User: What surface does this minibinder cover on its target, the ribonuclease P protein component from Erysipelotrichia?

Target: MKKELRVKTNEEFQKIITCGKCKTSHSFVMCYYPTEKERDRIGISVGKKIGNAVIRNKVKRQVRMMVQQSCNFKTGYDYIFIVRTNYLKFDYQKNKNDLSRLYNSVYNR

Starting binder: MEEKKETREELIEIAEDLLDVIVERVGVKGEKAKEIAEEIIKNFASNGGDEDFIAALLKLFMAFLKKMA

Computed backbone of the complex, before any changes:
């Protein structure tokens, strides 16, 4: 995922979670907030409850891949995906489908 | 599209995952931490969040803030 498409600063993260809307799924909490930029930004957060650093880094890489394959960066929103512990109960394809369904619930009608 | 309600235990797990991420990313201290936590809970409430989920968030944030004191 390209650097300009990432939610990078803590101020950006804070704005999305305090001012935006959030939806939940089996494996994710997705928060989103309107953006003034031409391209959407997407942040991925993996909490310590998911596992050790090796597991968390693996999950973060997997979710970045799902985002690249499933998301259109031209929806008019910035997004934060927070990974739930349920993520570990499902395989990659099921989690990718879950992320896609959640994302499309905001963008696609 | 049907919304599936989580159990109380699942709501607590979601709240804990959110708290873990928020504390790490936001960098909360003292009274400012309390203000930010209250604003986050209010935002989830205004997004039509489950009352049990909001209560779990509040409980966990307050417990966390007591540890920092």
């Amino acid at each position: 995922m390209k650097k300009e498409l990432r939610v990078k600063t803590n101020e950006e993260f804070q704005k999305i979670i305090t001012c935006g809307k959030c939806k939940t799924s089996h494996s994710f909490v997705m928060c989103y907030y309107p953006t003034e930029k031409e391209r959407d930004r997407i942040g991925i957060s993996v909490g310590k409850k998911i596992g050790n650093a090796v597991i968390r880094n693996k999950v973060k890489r997997q979710v970045r891949m799902m985002v690249q394959q499933s998301c259109n960066f031209k929806t008019g929103y910035d997004y934060i995906f927070i990974v739930r512990t349920n993520y570990l109960k499902f395989d990659y394809q099921k989690n990718k489908n879950d992320l896609s369904r959640l994302y499309n619930s905001v963008y696609n009608r | 599209m049907e919304e599936k309600k989580e159990t109380r235990e699942e709501l607590i797990e979601i709240a804990e995952d959110l708290l873990d991420v928020i504390v790490e990313r936001v960098g909360v201290k003292g009274e400012k931490a309390k203000e930010i936590a209250e604003e986050i809970i209010k935002n989830f409430a205004s997004n039509g969040g489950d009352e049990d989920f909001i209560a779990a968030l509040l409980k966990l944030f307050m417990a966390f803030l007591k540890k920092m004191a």

Model: The site spans the target's helix around F13 and I17, strands carrying T24, S45 and I82, and the nearby K48, K49 and R84. Every structure and outcome here is computed, with no binding measured. The starting binder has no reliable pose.

User: What comes of changing the binder's E to Y at position 6, A to T at 55 and L to A at 58?

Model: This step is computed to be highly favorable and becomes the current lead. A pose emerges with Y6 against target T24, while T55 rests on target K21 and hydrogen-bonds to the C22 backbone. A58 grazes target I17 and C22. No substitution can be credited alone.

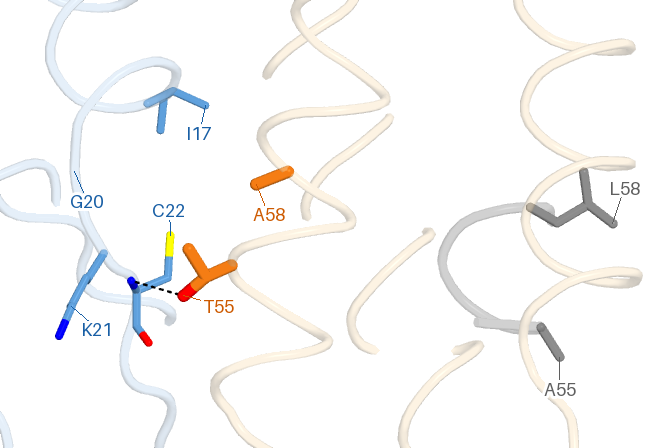
Positions 55 (A to T) and 58 (L to A) near target I17, K21 and C22, with the old binder overlaid on the new pose, old side chains gray, new ones orange and target residues blue. The close-ups each come from a single predicted structure, whose polar contacts are dashed; the text follows the consensus of the predictions, so the two can differ.

User: And E to Y at position 13, V to T at 21 and K to S at 59?

Model: They are predicted to be very harmful, leaving no reliable pose. E13 had a salt bridge to target R84, V21 sat against target F13, S45 and I82, and K59 bonded to the target's G20 backbone. Any of these losses could matter.

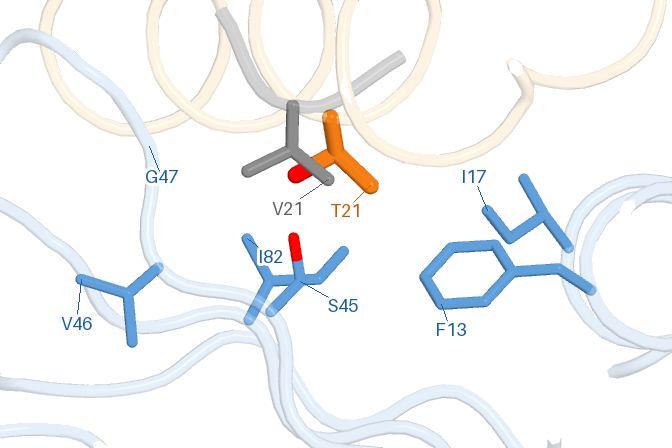
V to T at position 21, beside target F13, S45 and I82.

User: What about I to E at position 14, R to Q at 25 and A to M at 58?

Model: The set is computed to be strongly unfavorable, and placement becomes uncertain. In the current lead, I14 lies against target T24 and R84, and R25 meets target N10 and F13. Charge at 14 or bulk at 58 may fit poorly.

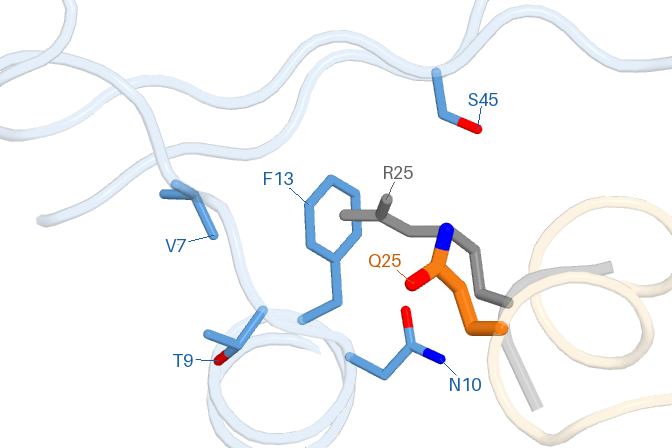
R to Q at position 25, near target N10 and F13.

User: How does E to D at position 51 fare?

Model: It is predicted to be helpful and is carried forward. D51 loses the salt bridge to target K23 but still rests against it and bonds to the T24 backbone. Binder Y6 and D17 gain hydrogen bonds to target T24 and T85, respectively. The shorter acid may allow closer seating.

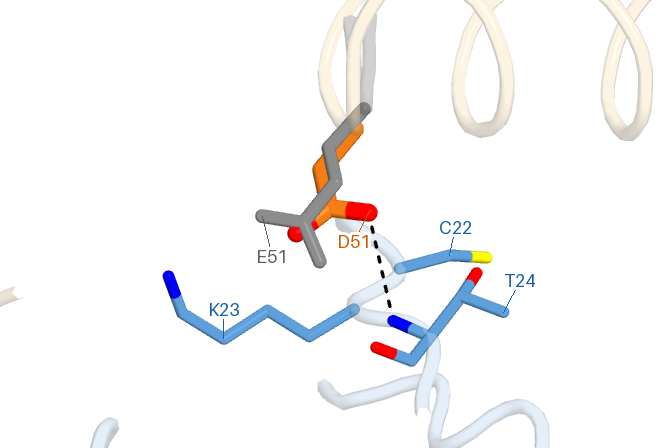
E to D at position 51, beside target K23 and T24.

User: Next, T to I at position 55 and M to N at 62?

Model: This pair is computed to be very unfavorable. The binder shifts, and neither position keeps a lasting contact. Isoleucine lacks the hydroxyl suited to the target's C22 backbone, and asparagine probably cannot replace methionine's packing against target F13, Q14 and I17.

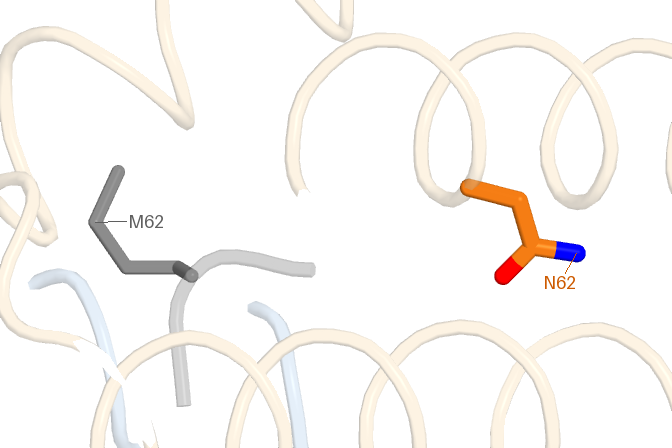
M to N at position 62, with the old binder overlaid on the new pose.

User: What of I to Q at position 14 and D to W at 51?

Model: The predicted effect is severely harmful, with no dependable pose. Both original residues contact target T24, so the pair may undermine the hold on that strand.

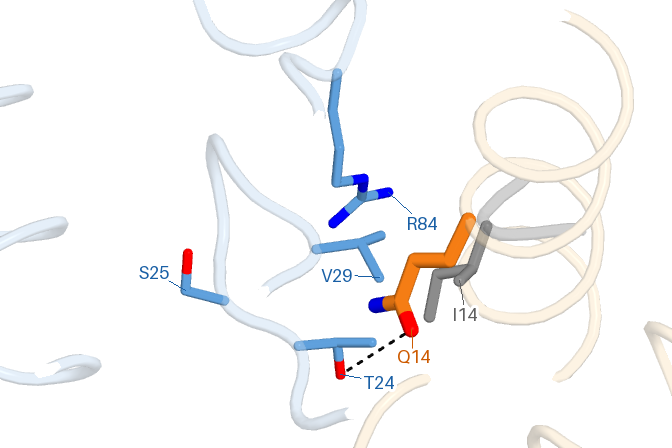
I to Q at position 14, near target T24, V29 and R84.

User: And Y to H at position 6, I to W at 14 and R to P at 25?

Model: That is computed to be highly unfavorable, and the pose is unresolved. Y6 and I14 had met target T24, and R25 had bonded to target N10. Proline may also distort the first helix.

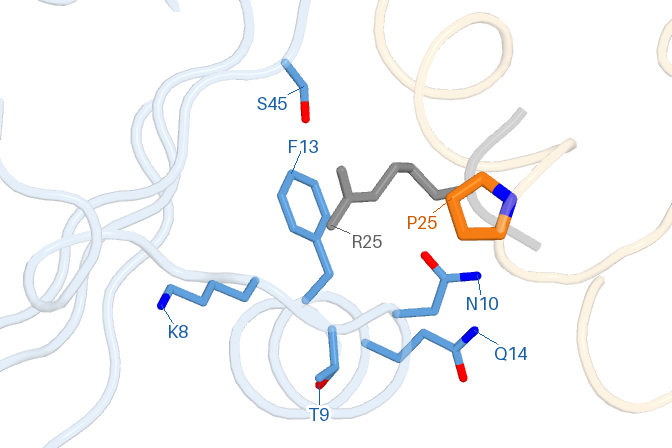
R to P at position 25, near target N10 and F13.

User: How about M to L at position 1 and D to A at 20?

Model: These are predicted to be harmless but bring no gain, so the current lead stays. Position 1 had only glancing contacts. A20 still touches target K49 but loses the backbone bonds to K48 and K49. A new salt bridge from binder D17 to target K49 may compensate.

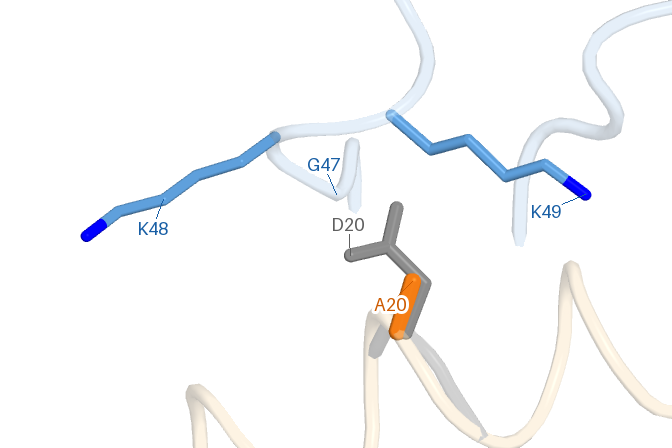
D to A at position 20, beside target G47, K48 and K49.

User: What follows from E to W at position 24 and A to H at 58?

Model: The step is computed to be strongly unfavorable, leaving no trustworthy pose. E24 only skimmed target V46 to K48, and A58 target I17 and C22. Light contact may not mean room for a ring.

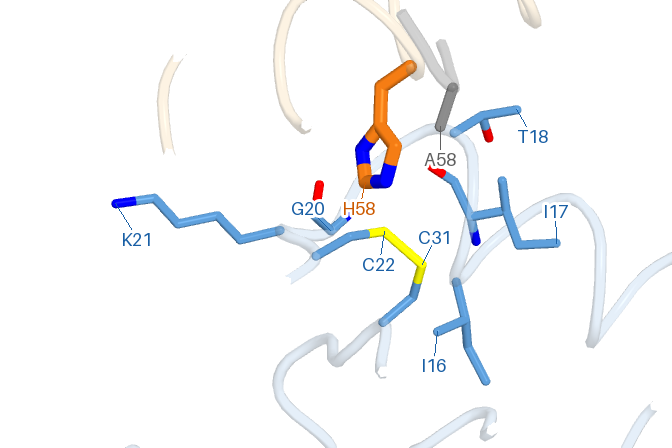
A to H at position 58, near target I17 and C22.

User: Suppose E13, L18 and I54 in the binder all become A?

Model: That is predicted to be very harmful, and the pose moves. Position 13 loses its salt bridge to target R84, 18 retains only faint contact with target V29, and 54 loses its light touch on the strands. The trimming probably removes support.

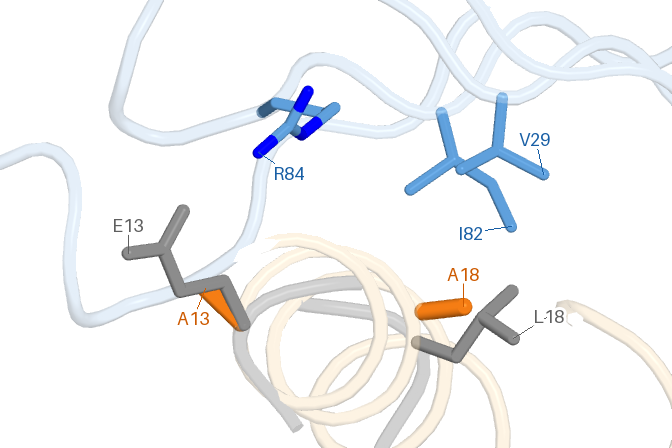
L to A at position 18 and E to A at 13, near target V29, I82 and R84.

User: And T to A at position 55 with K to H at 59?

Model: Together they are computed to be highly unfavorable. The binder shifts, losing packing against target K21 and T18 and backbone bonds to C22 and G20. Alanine has no hydroxyl, and histidine may lack lysine's reach.

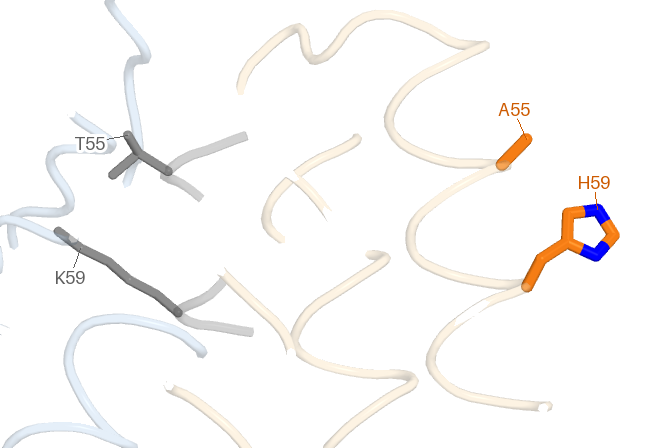
K to H at position 59 and T to A at 55, with the old binder overlaid on the new pose.

User: What does R to K at position 25 do?

Model: It is computed to be neutral and is not kept. Lysine, also long and positive, preserves packing against target F13, and the backbone bond to target N10 survives.

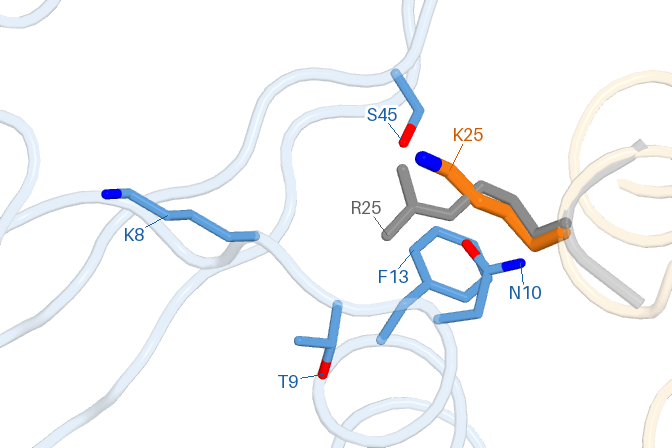
R to K at position 25, near target N10 and F13.

User: Then Y to Q at position 6, D to W at 20 and V to Q at 21?

Model: These are predicted to be severely harmful, with no reliable placement. Y6 had engaged target T24, D20 target G47 to K49, and V21 target F13, S45 and I82. Larger residues at 20 and 21 may crowd the loop.

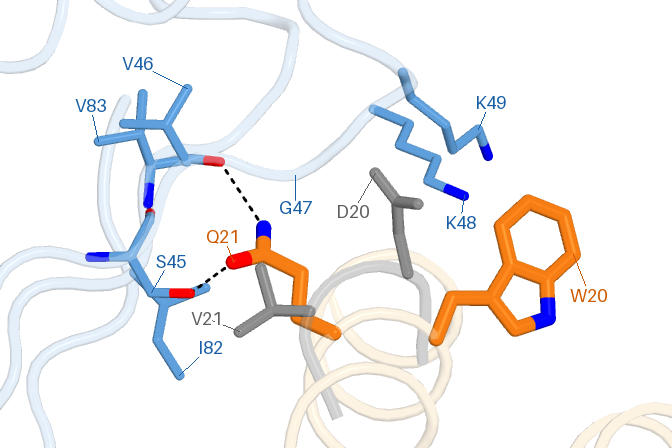
V to Q at position 21 and D to W at 20, near target S45, G47, K49 and I82.

User: What about V to N at position 21 and V to H at 26?

Model: The pair is computed to be favorable and becomes the current lead. N21 keeps valine's contact with target I82 and adds hydrogen bonds to S45 and the G47 backbone, while H26 merely brushes target N10. Binder I22 moves from target F13 to I17, and binder R25 bonds to target S45. The contacts suggest N21 matters more, without isolating it.

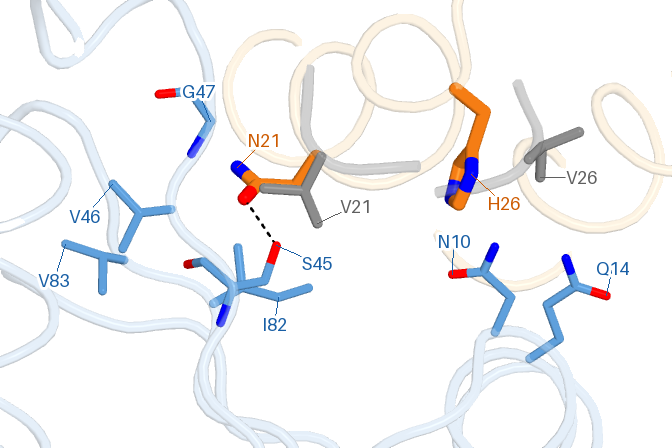
V to N at position 21 and V to H at 26, near target N10, S45, G47 and I82.

User: And R to P at position 8 with N to V at 21?

Model: This is predicted to be very harmful. Valine regains packing against target F13 but cannot make asparagine's hydrogen bonds. Position 8 has no stable contact either way, though proline could disturb its helix.

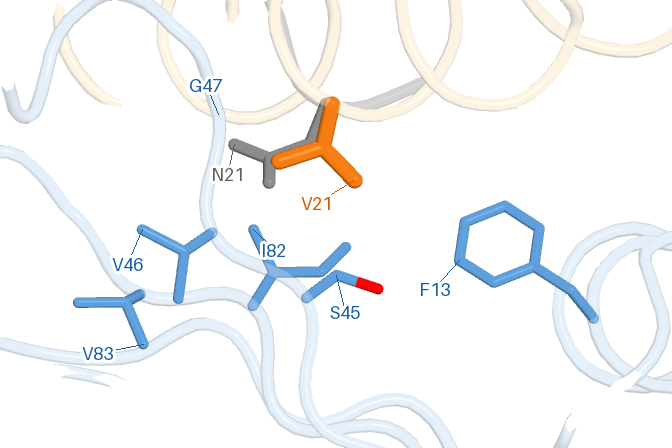
N to V at position 21, beside target F13, S45, G47 and I82.

User: How does D to S at position 20 turn out?

Model: It is computed to be strongly unfavorable. Serine touches target K49 but loses the K48 and K49 backbone bonds. Alanine lost them harmlessly in an earlier lead, so that loss alone does not explain this; the surrounding residues may matter.

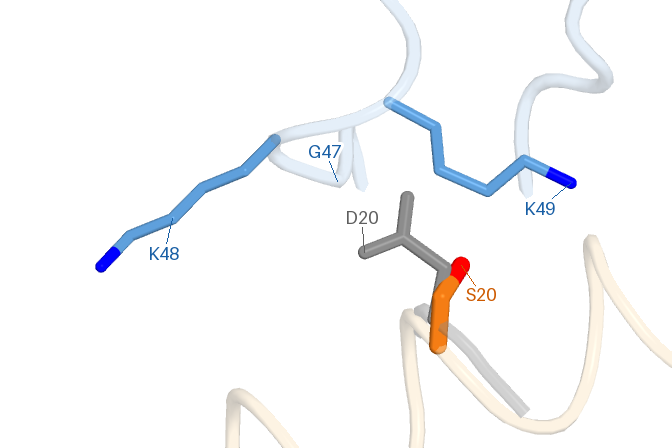
D to S at position 20, beside target G47, K48 and K49.

User: What of E to Y at position 16 with N to V at 21?

Model: The combination is predicted to be very harmful. Position 16 grazes target K49 before and after, while valine again gives up the bonds to target S45 and G47. That points to N21, though a second substitution again clouds the inference.

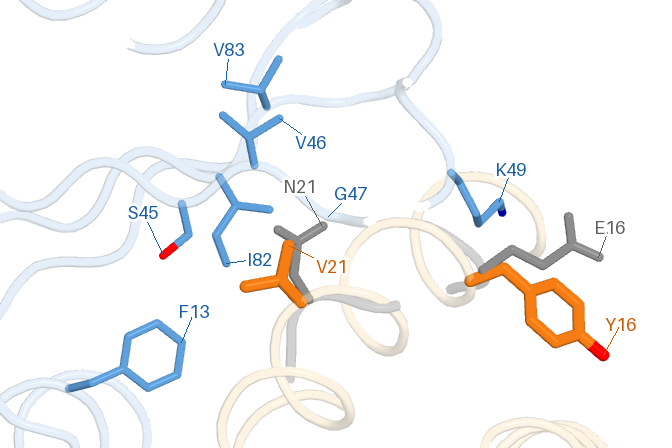
N to V at position 21 and E to Y at 16, near target S45, G47 and K49.

User: Which design is best overall, and what does this target want?

Model: The best carries Y6, N21, H26, D51, T55 and A58: MEEKKYTREELIEIAEDLLDNIVERHGVKGEKAKEIAEEIIKNFASNGGDDDFITALAKLFMAFLKKMA

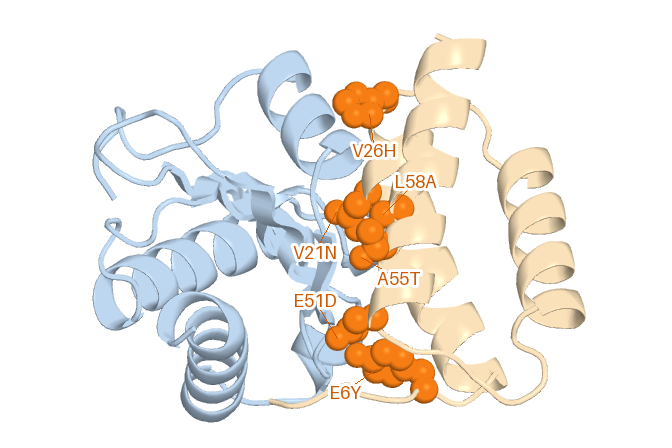
The whole final complex, with the target pale blue, the binder pale orange and side chains that differ from the start as orange spheres.

It is computed to be far more favorable than the start, with a confident interface.

The predictions favor compact polar side chains that meet the target's backbone: binder D17 at T85, D20 at K48 and K49, N21 at G47, D51 at T24 and T55 at C22. Binder D17 also pairs with target R84, while the long R25, K59 and K66 reach target S45, G20 and T18, respectively. Aromatic or nonpolar packing comes from binder Y6 and I14 on target T24, L18 on target V29, and I22 and M62 on target I17.

The predictions disfavor serine at binder position 20. With less certainty, because these came in combinations, they also argue against bulk at 58, helix prolines, trimmed or polar replacements for the packing residues, and losing the hydrogen bonds at 21, 55 and 59.